# Shaping a nanobody against PemK

The starting design is a 115-residue nanobody that sits against a helical stretch of its target, the growth inhibitor PemK from Pseudomonadota. All structures and binding effects here are inferred by computation, not observed.

Target: MTHLAYRTSRSLLFPNGLATRTRGLLADFNRWDIVSVPFPYTNRPVEQRRPALVIGQHRTEGSPHLLWVLMITSASHRQWYGDVLVSDRVEAGLPAESLVRTAKIATIEAADARRIGVLPPVDRVGVQTFIRSNLSESVVG

Starting nanobody: QVQLVESGGGLVQAGGSLRLSCAASGFTSSRLLIYWYRQAPGKEREWVAAISFDDGSTEYADSVKGRFTISRDNAKNTVYLQMNSLKPEDTAVYYCYVKGLGQYWGQGTQVTVSA

The two are predicted to dock like this:
């Protein structure tokens, strides 16, 4: 993969932007945002998108703006240990009953993400607990 | 057998404070998520606050942020809800709930806030 320098943004193309637009492309994302992202690992030109939960981001000059996300799946699938049911699908912007799958972390470019909702506050403690457990044991070990 | 026992409810004037307790017993899991819910007459049960016994993480409903504080005592397997600046709108039966394989609710404790 070639190293691409972070492009200078055109600061006046984004009417709702802030003084920091020269570093970003479009939208600011927050932890707990639910986003629509491209379906990963496909060789076909298929416009498939999946919901995901923003849990962090990487924003450093000279690097792409990246989001760290947990994939979201249908509650009709077999539940895994660490899945968290989304308690309010309307607030979350989800069309069906869904699970945050805390075992499926991914990195995406923020430019490919579209905000569709937010994780209800009641669900955040469960997600945070599972993330912390998984990542802390990996780092400490 | 899993049991949740709430206590600390009562009658208090607006602007006052109460502390609720939820004693949990019979749990075999070290990763307890404990929630407070409340139900006013004629209304659906609504979430108030949550805490993780594992890492102490907390979350609050917007209606109680800044007034209510949830805390834990792991040695006693007890969760507390400190309620300050109480309003008549806070009048409800308060329930402790554990999210697990089944639904584990306490019996509830009545909080009445008079004008």
């Amino acid at each position: 993969m070639t190293h691409l320098a972070y492009r200078t943004s055109r600061s006046l193309l984004f009417p709702n932007g802030l003084a920091t637009r020269t570093r970003g492309l479009l939208a600011d994302f927050n932890r707990w945002d639910i986003v629509s992202v491209p379906f990963p690992y496909t060789n076909r030109p298929v416009e498939q998108r999946r919901p995901a939960l923003v849990i962090g981001q990487h924003r450093t000059e000279g690097s792409p703006h990246l989001l760290w996300v947990l994939m979201i799946t249908s509650a009709s699938h077999r539940q895994w240990y660490g899945d968290v049911l989304v308690s309010d699908r309307v607030e979350a912007g989800l069309p069906a009953e869904s699970l945050v799958r805390t075992a499926k972390i991914a990195t995406i470019e923020a430019a490919d993400a579209r905000r569709i909702g937010v994780l209800p506050p009641v669900d955040r403690v469960g997600v945070q607990t599972f993330i912390r457990s998984n990542l802390s044991e990996s780092v400490v070990g | 057998q899993v049991q949740l026992v709430e206590s600390g409810g009562g009658l208090v004037q607006a602007g006052g404070s109460l502390r609720l307790s939820c004693a949990a017993s019979g749990f075999t899991s070290s990763r307890l998520l404990i929630y407070w819910y409340r139900q006013a007459p004629g209304k659906e049960r609504e979430w108030v606050a949550a805490i993780s016994f594992d890492d102490g993480s907390t979350e609050y409903a917007d209606s109680v942020k800044g007034r209510f504080t949830i805390s834990r005592d792991n040695a006693k397997n007890t969760v507390y809800l400190q309620m300050n600046s109480l309003k008549p709108e806070d009048t409800a039966v308060y329930y402790c709930y554990v999210k697990g394989l089944g639904q584990y609710w306490g019996q509830g404790t009545q909080v009445t806030v008079s004008a």

Numbering runs sequentially along each chain, without an antibody scheme. In the nanobody's CDR1, R31 hydrogen-bonds to target S133, L33 rests on target G126, and Y35 on target V122. Framework W47 covers target P121 and V122. In CDR2, S52 and D54 meet target T129, D55 forms a salt bridge with target R132, S57 hydrogen-bonds to target Q128 and R132, and E59 lies against target R124 and V125.

Each round edits the baseline, the best design so far, which changes only where stated.

## 1. What happens with L33Y/D55S?

The predicted effect is strongly negative, and the model cannot place the binder reliably. Tyrosine may crowd the helix at target G126, while serine gives up the charge that paired with target R132. Either could be responsible.

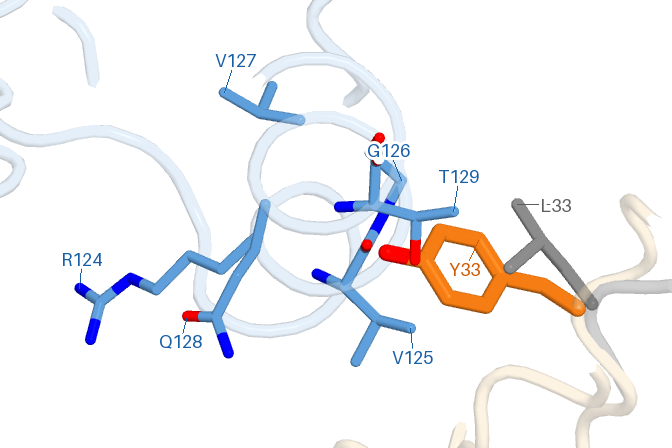
L33Y, laid onto the earlier pose near target V125, G126 and T129, with the old side chain gray, the new one orange and target residues blue. Here and below, any dashes link polar atoms that lie close in one sampled model; the description keeps to bonds found in a majority of the models.

## 2. How does L33V/S52G fare?

It is predicted to bind better and becomes the baseline. The shorter side chain at 33 shifts from target G126 to V125, a hydrophobic partner. Glycine gives up the hydrogen bond to target T129, and binder R31 gains contact with target F130. Together, the smaller residues may let the loops settle against the helix.

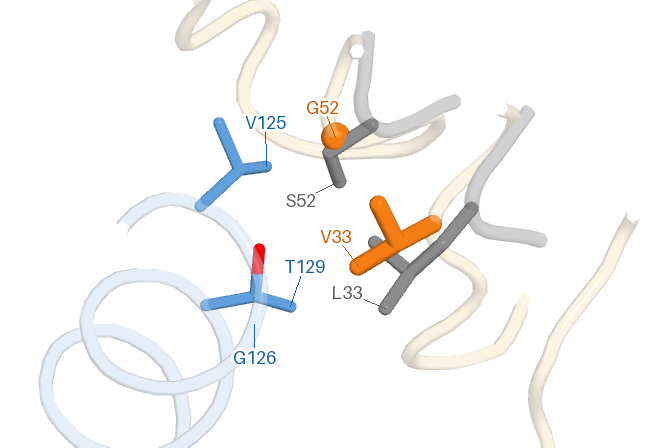
L33V/S52G beside target V125, G126 and T129.

## 3. What does V33I do?

It is predicted to be neutral. Isoleucine leans on target V125 as valine does, while binder R31 stops packing against target S133. The extra carbon seems tolerated but unrewarded.

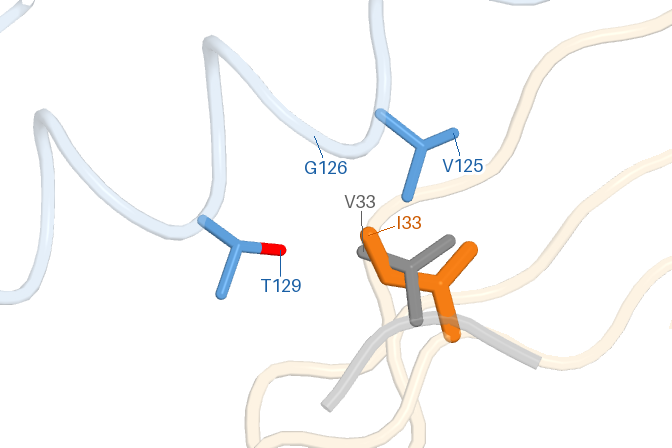
V33I near target V125, G126 and T129.

## 4. And R31I?

Predicted binding hardly changes. Arginine hydrogen-bonds to target Y81 and S133 and lies against T129 and F130, whereas isoleucine makes no lasting contact. Binder L32 now reaches target F130, which may compensate.

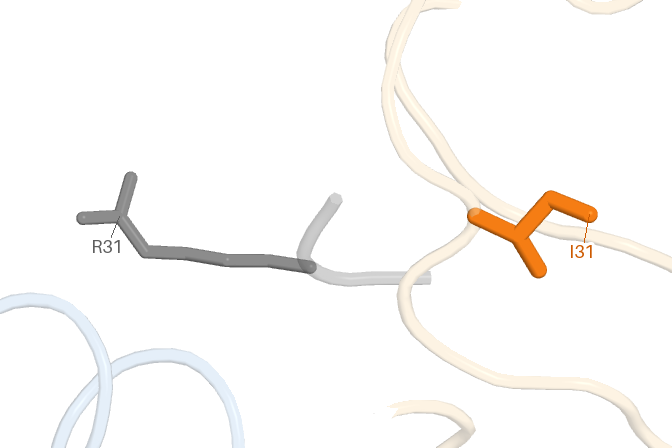
R31I, with the old binder laid onto the new pose and no target residue close enough to draw.

## 5. What comes of G52L/S57R?

A large predicted loss follows, with no dependable pose. Both original residues only graze the helix around target V125 and T129. Leucine may not fit where glycine sat, and arginine may be repelled by nearby target R132.

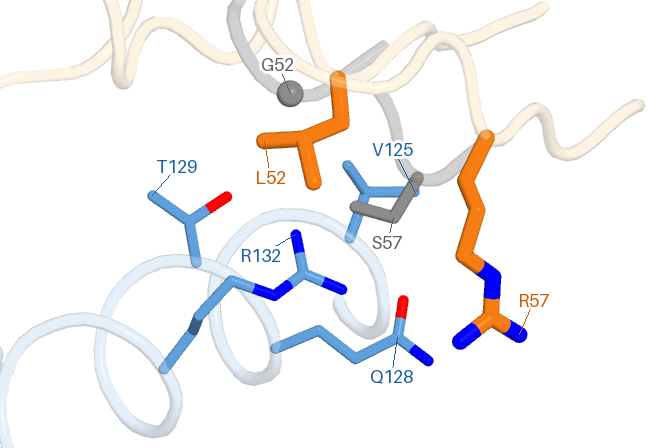
G52L/S57R near target V125, Q128, T129 and R132.

## 6. Where does R31S/V33D lead?

The pair is predicted to be deleterious. Serine keeps none of arginine's steady contacts. Aspartate adds a hydrogen bond to target T129 but puts a charge against hydrophobic V125, where shedding water may cost more than the bond repays.

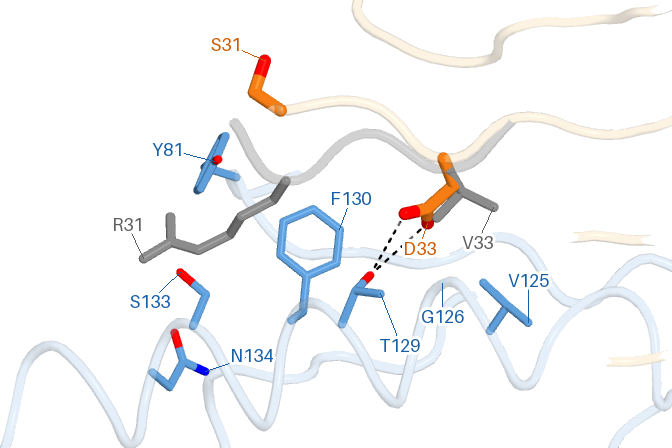
R31S/V33D among target Y81, V125, T129, F130 and S133.

## 7. What about R31D/G52S?

This variant is predicted to bind worse. Aspartate holds on to target Y81 and F130 but loses T129 and S133, while serine restores its hydrogen bond to target T129. Those contacts alone do not explain the decline.

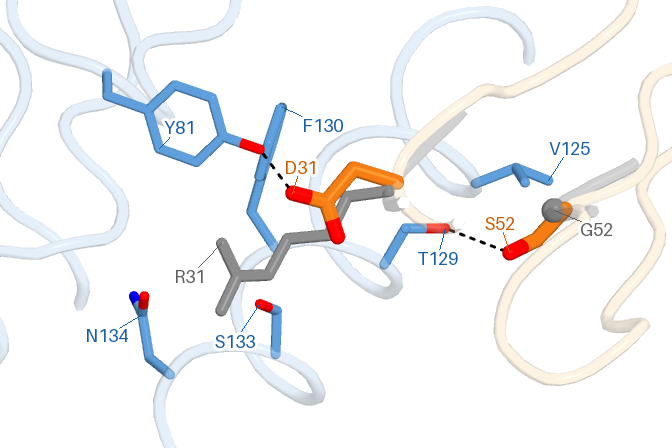
R31D/G52S near target Y81, V125, T129 and F130.

## 8. How does G52F/K99H turn out?

The predicted effect is sharply negative, leaving the pose uncertain. K99, in CDR3, only brushes target L85 in the baseline. Crowding by a ring at 52, close to target V125 and T129, is plausible, though histidine's share is unknown.

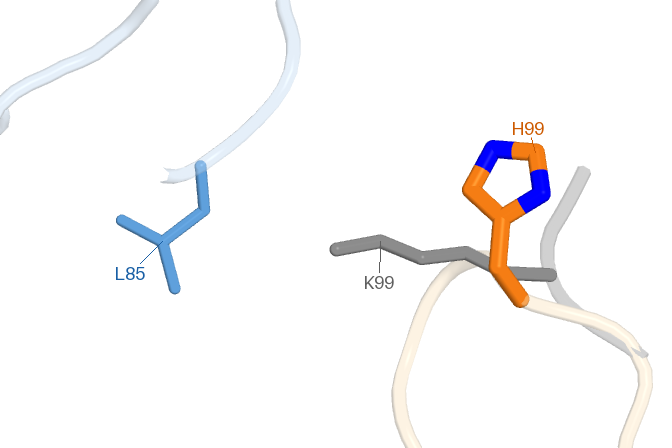
K99H, laid onto the earlier pose beside target L85.

## 9. What follows from R31F/L101I?

The prediction is essentially level. Phenylalanine drops arginine's contacts, and CDR3 position 101 has no steady partner before or after. As in round 4, arginine's hydrogen bonds appear dispensable.

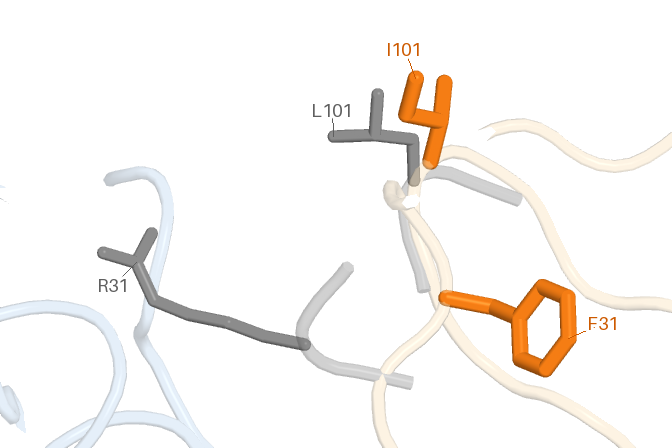
R31F/L101I, with the old binder laid onto the new pose and no target residue near enough to show.

## 10. How about V33Y/E59V?

These edits are predicted to be highly deleterious, and no convincing pose emerges. Tyrosine replaces a compact contact with target V125, and valine removes a negative side chain lying against positive target R124. Crowding and lost attraction could both contribute.

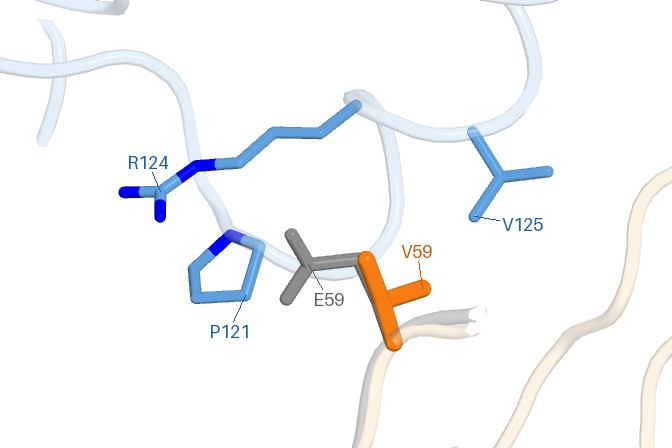
E59V, laid onto the earlier pose near target P121, R124 and V125.

## 11. What does A50F bring?

It brings a large predicted loss, and the model finds no trustworthy placement. Alanine, in CDR2, already presses its methyl group against target V125, so a ring probably has no room. Here a single edit accounts for the result.

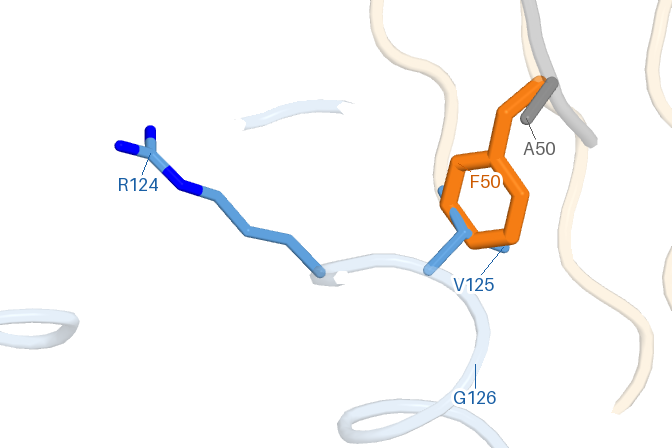
A50F, laid onto the earlier pose beside target R124, V125 and G126.

## 12. What is the effect of Y35F?

The predicted effect is neutral. Both rings rest on target V122, suggesting that this hydrophobic contact has little need of tyrosine's hydroxyl.

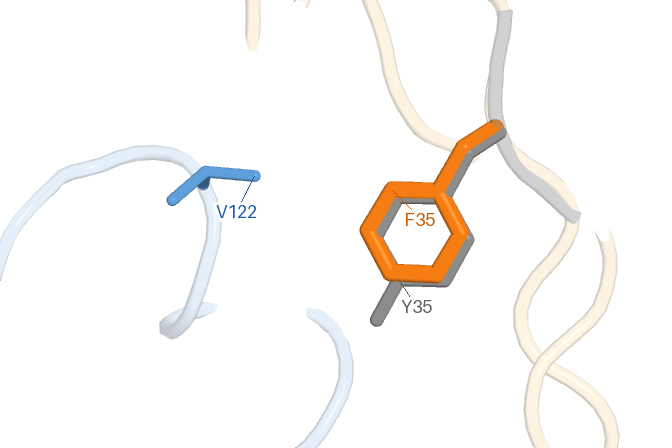
Y35F beside target V122.

## 13. What happens with R31K/S57R?

The design is predicted to bind far worse, with no reliable pose. Lysine keeps the charge at 31, a position where even isoleucine is tolerated. Suspicion therefore falls on arginine at 57, near target R132 as in round 5, though it is never tested alone.

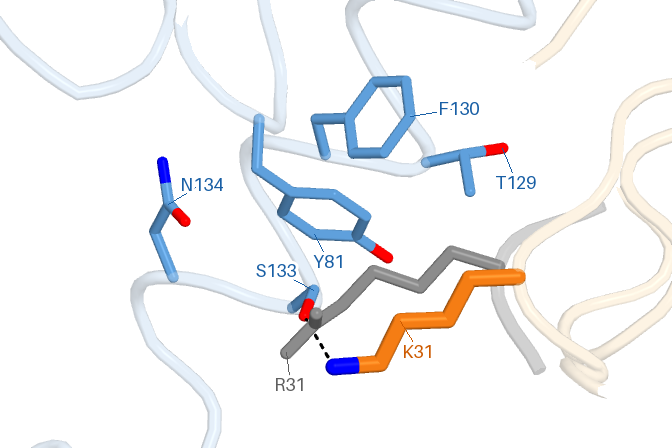
R31K near target Y81, T129, F130 and S133.

## 14. How does R31N fare?

It is predicted to be beneficial and joins the baseline. Asparagine keeps the hydrogen bond to target Y81 and the packing on T129 and F130, while letting go of S133. A short, neutral amide may hold these contacts with less loss of flexibility than arginine.

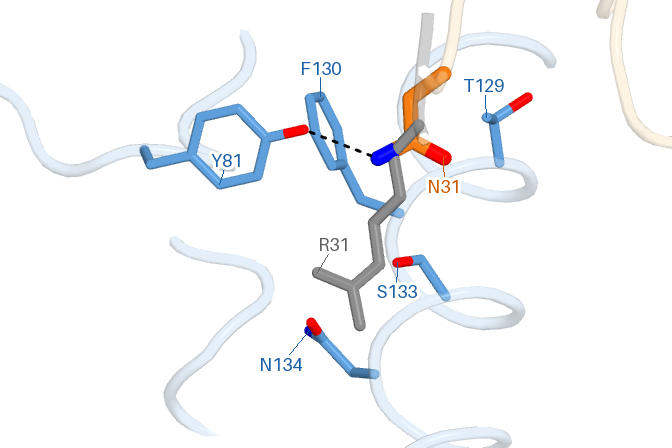
R31N among target Y81, T129, F130 and S133.

## 15. And G52S/L101R?

No real change is predicted. Serine again hydrogen-bonds to target T129, and arginine at 101, like leucine, finds no steady partner. Position 52 appears to accept serine as well as glycine.

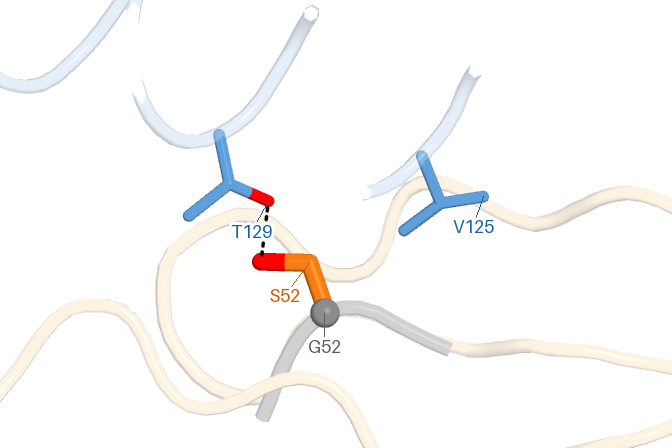
G52S beside target V125 and T129.

## 16. What comes of S57I/L101R?

The pair gives a predicted gain, and both edits enter the baseline. Isoleucine packs against target V125 and Q128, which serine only skims. Binder D55 gains packing on target T129 but loses its salt bridge to R132. Since R101 still has no steady contact, added hydrophobic burial at 57 is the likelier cause, though the edits are not separated.

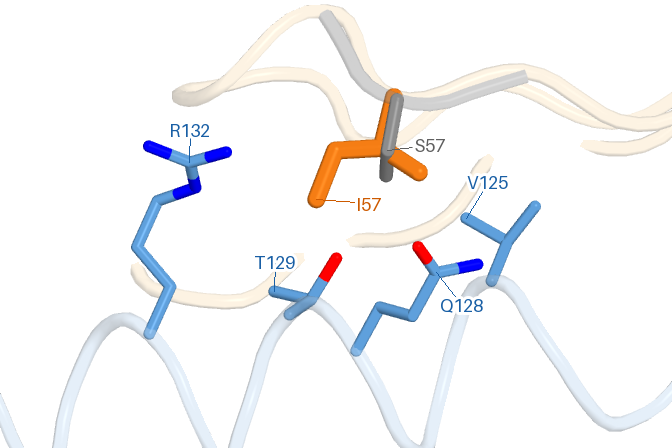
S57I near target V125, Q128, T129 and R132.

## 17. Where does V33Y/D55V lead?

The predicted effect is strongly negative. Tyrosine spreads across target V125, G126 and T129, while valine still touches target R132 but loses aspartate's hydrogen bond and packing with T129. The ring's wider contact may come with strain, or the lost polar bond may matter.

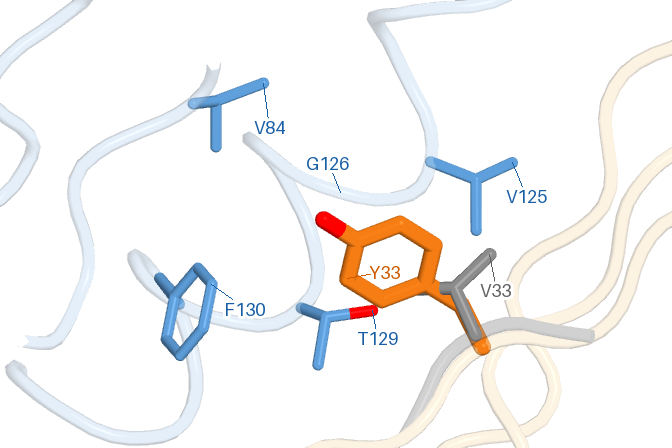
V33Y near target V125, G126, T129 and F130.

## What does this target want from a binder?

The best design comes from round 16 and carries R31N/L33V/S52G/S57I/L101R. It is predicted to bind far better than the start, with moderate confidence in the modelled interface.

Final nanobody: QVQLVESGGGLVQAGGSLRLSCAASGFTSSNLVIYWYRQAPGKEREWVAAIGFDDGITEYADSVKGRFTISRDNAKNTVYLQMNSLKPEDTAVYYCYVKGRGQYWGQGTQVTVSA

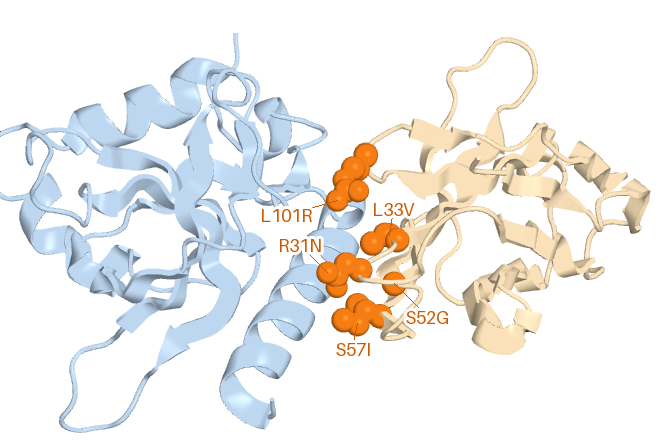
The whole final complex, with the target pale blue, the binder pale orange and side chains that differ from the start as orange spheres.

The predictions favor compact hydrophobic side chains around target V125: valine or isoleucine at binder 33, alanine at 50 and probably isoleucine at 57, with glycine or serine at 52. Binder W47 and either tyrosine or phenylalanine at 35 cover the target's P121 and V122 patch.

Polar residues line the edges. Asparagine is the favored choice at binder 31, facing target Y81 and F130. Binder D55, by target T129 and R132, and E59, by target R124, seem worth keeping, although they were only replaced alongside tyrosine at 33. Position 101 makes no steady contact.

The clearest thing to avoid is phenylalanine at binder 50. On the evidence of paired edits, the predictions also disfavor tyrosine or aspartate at 33, bulky residues at 52 and arginine at 57.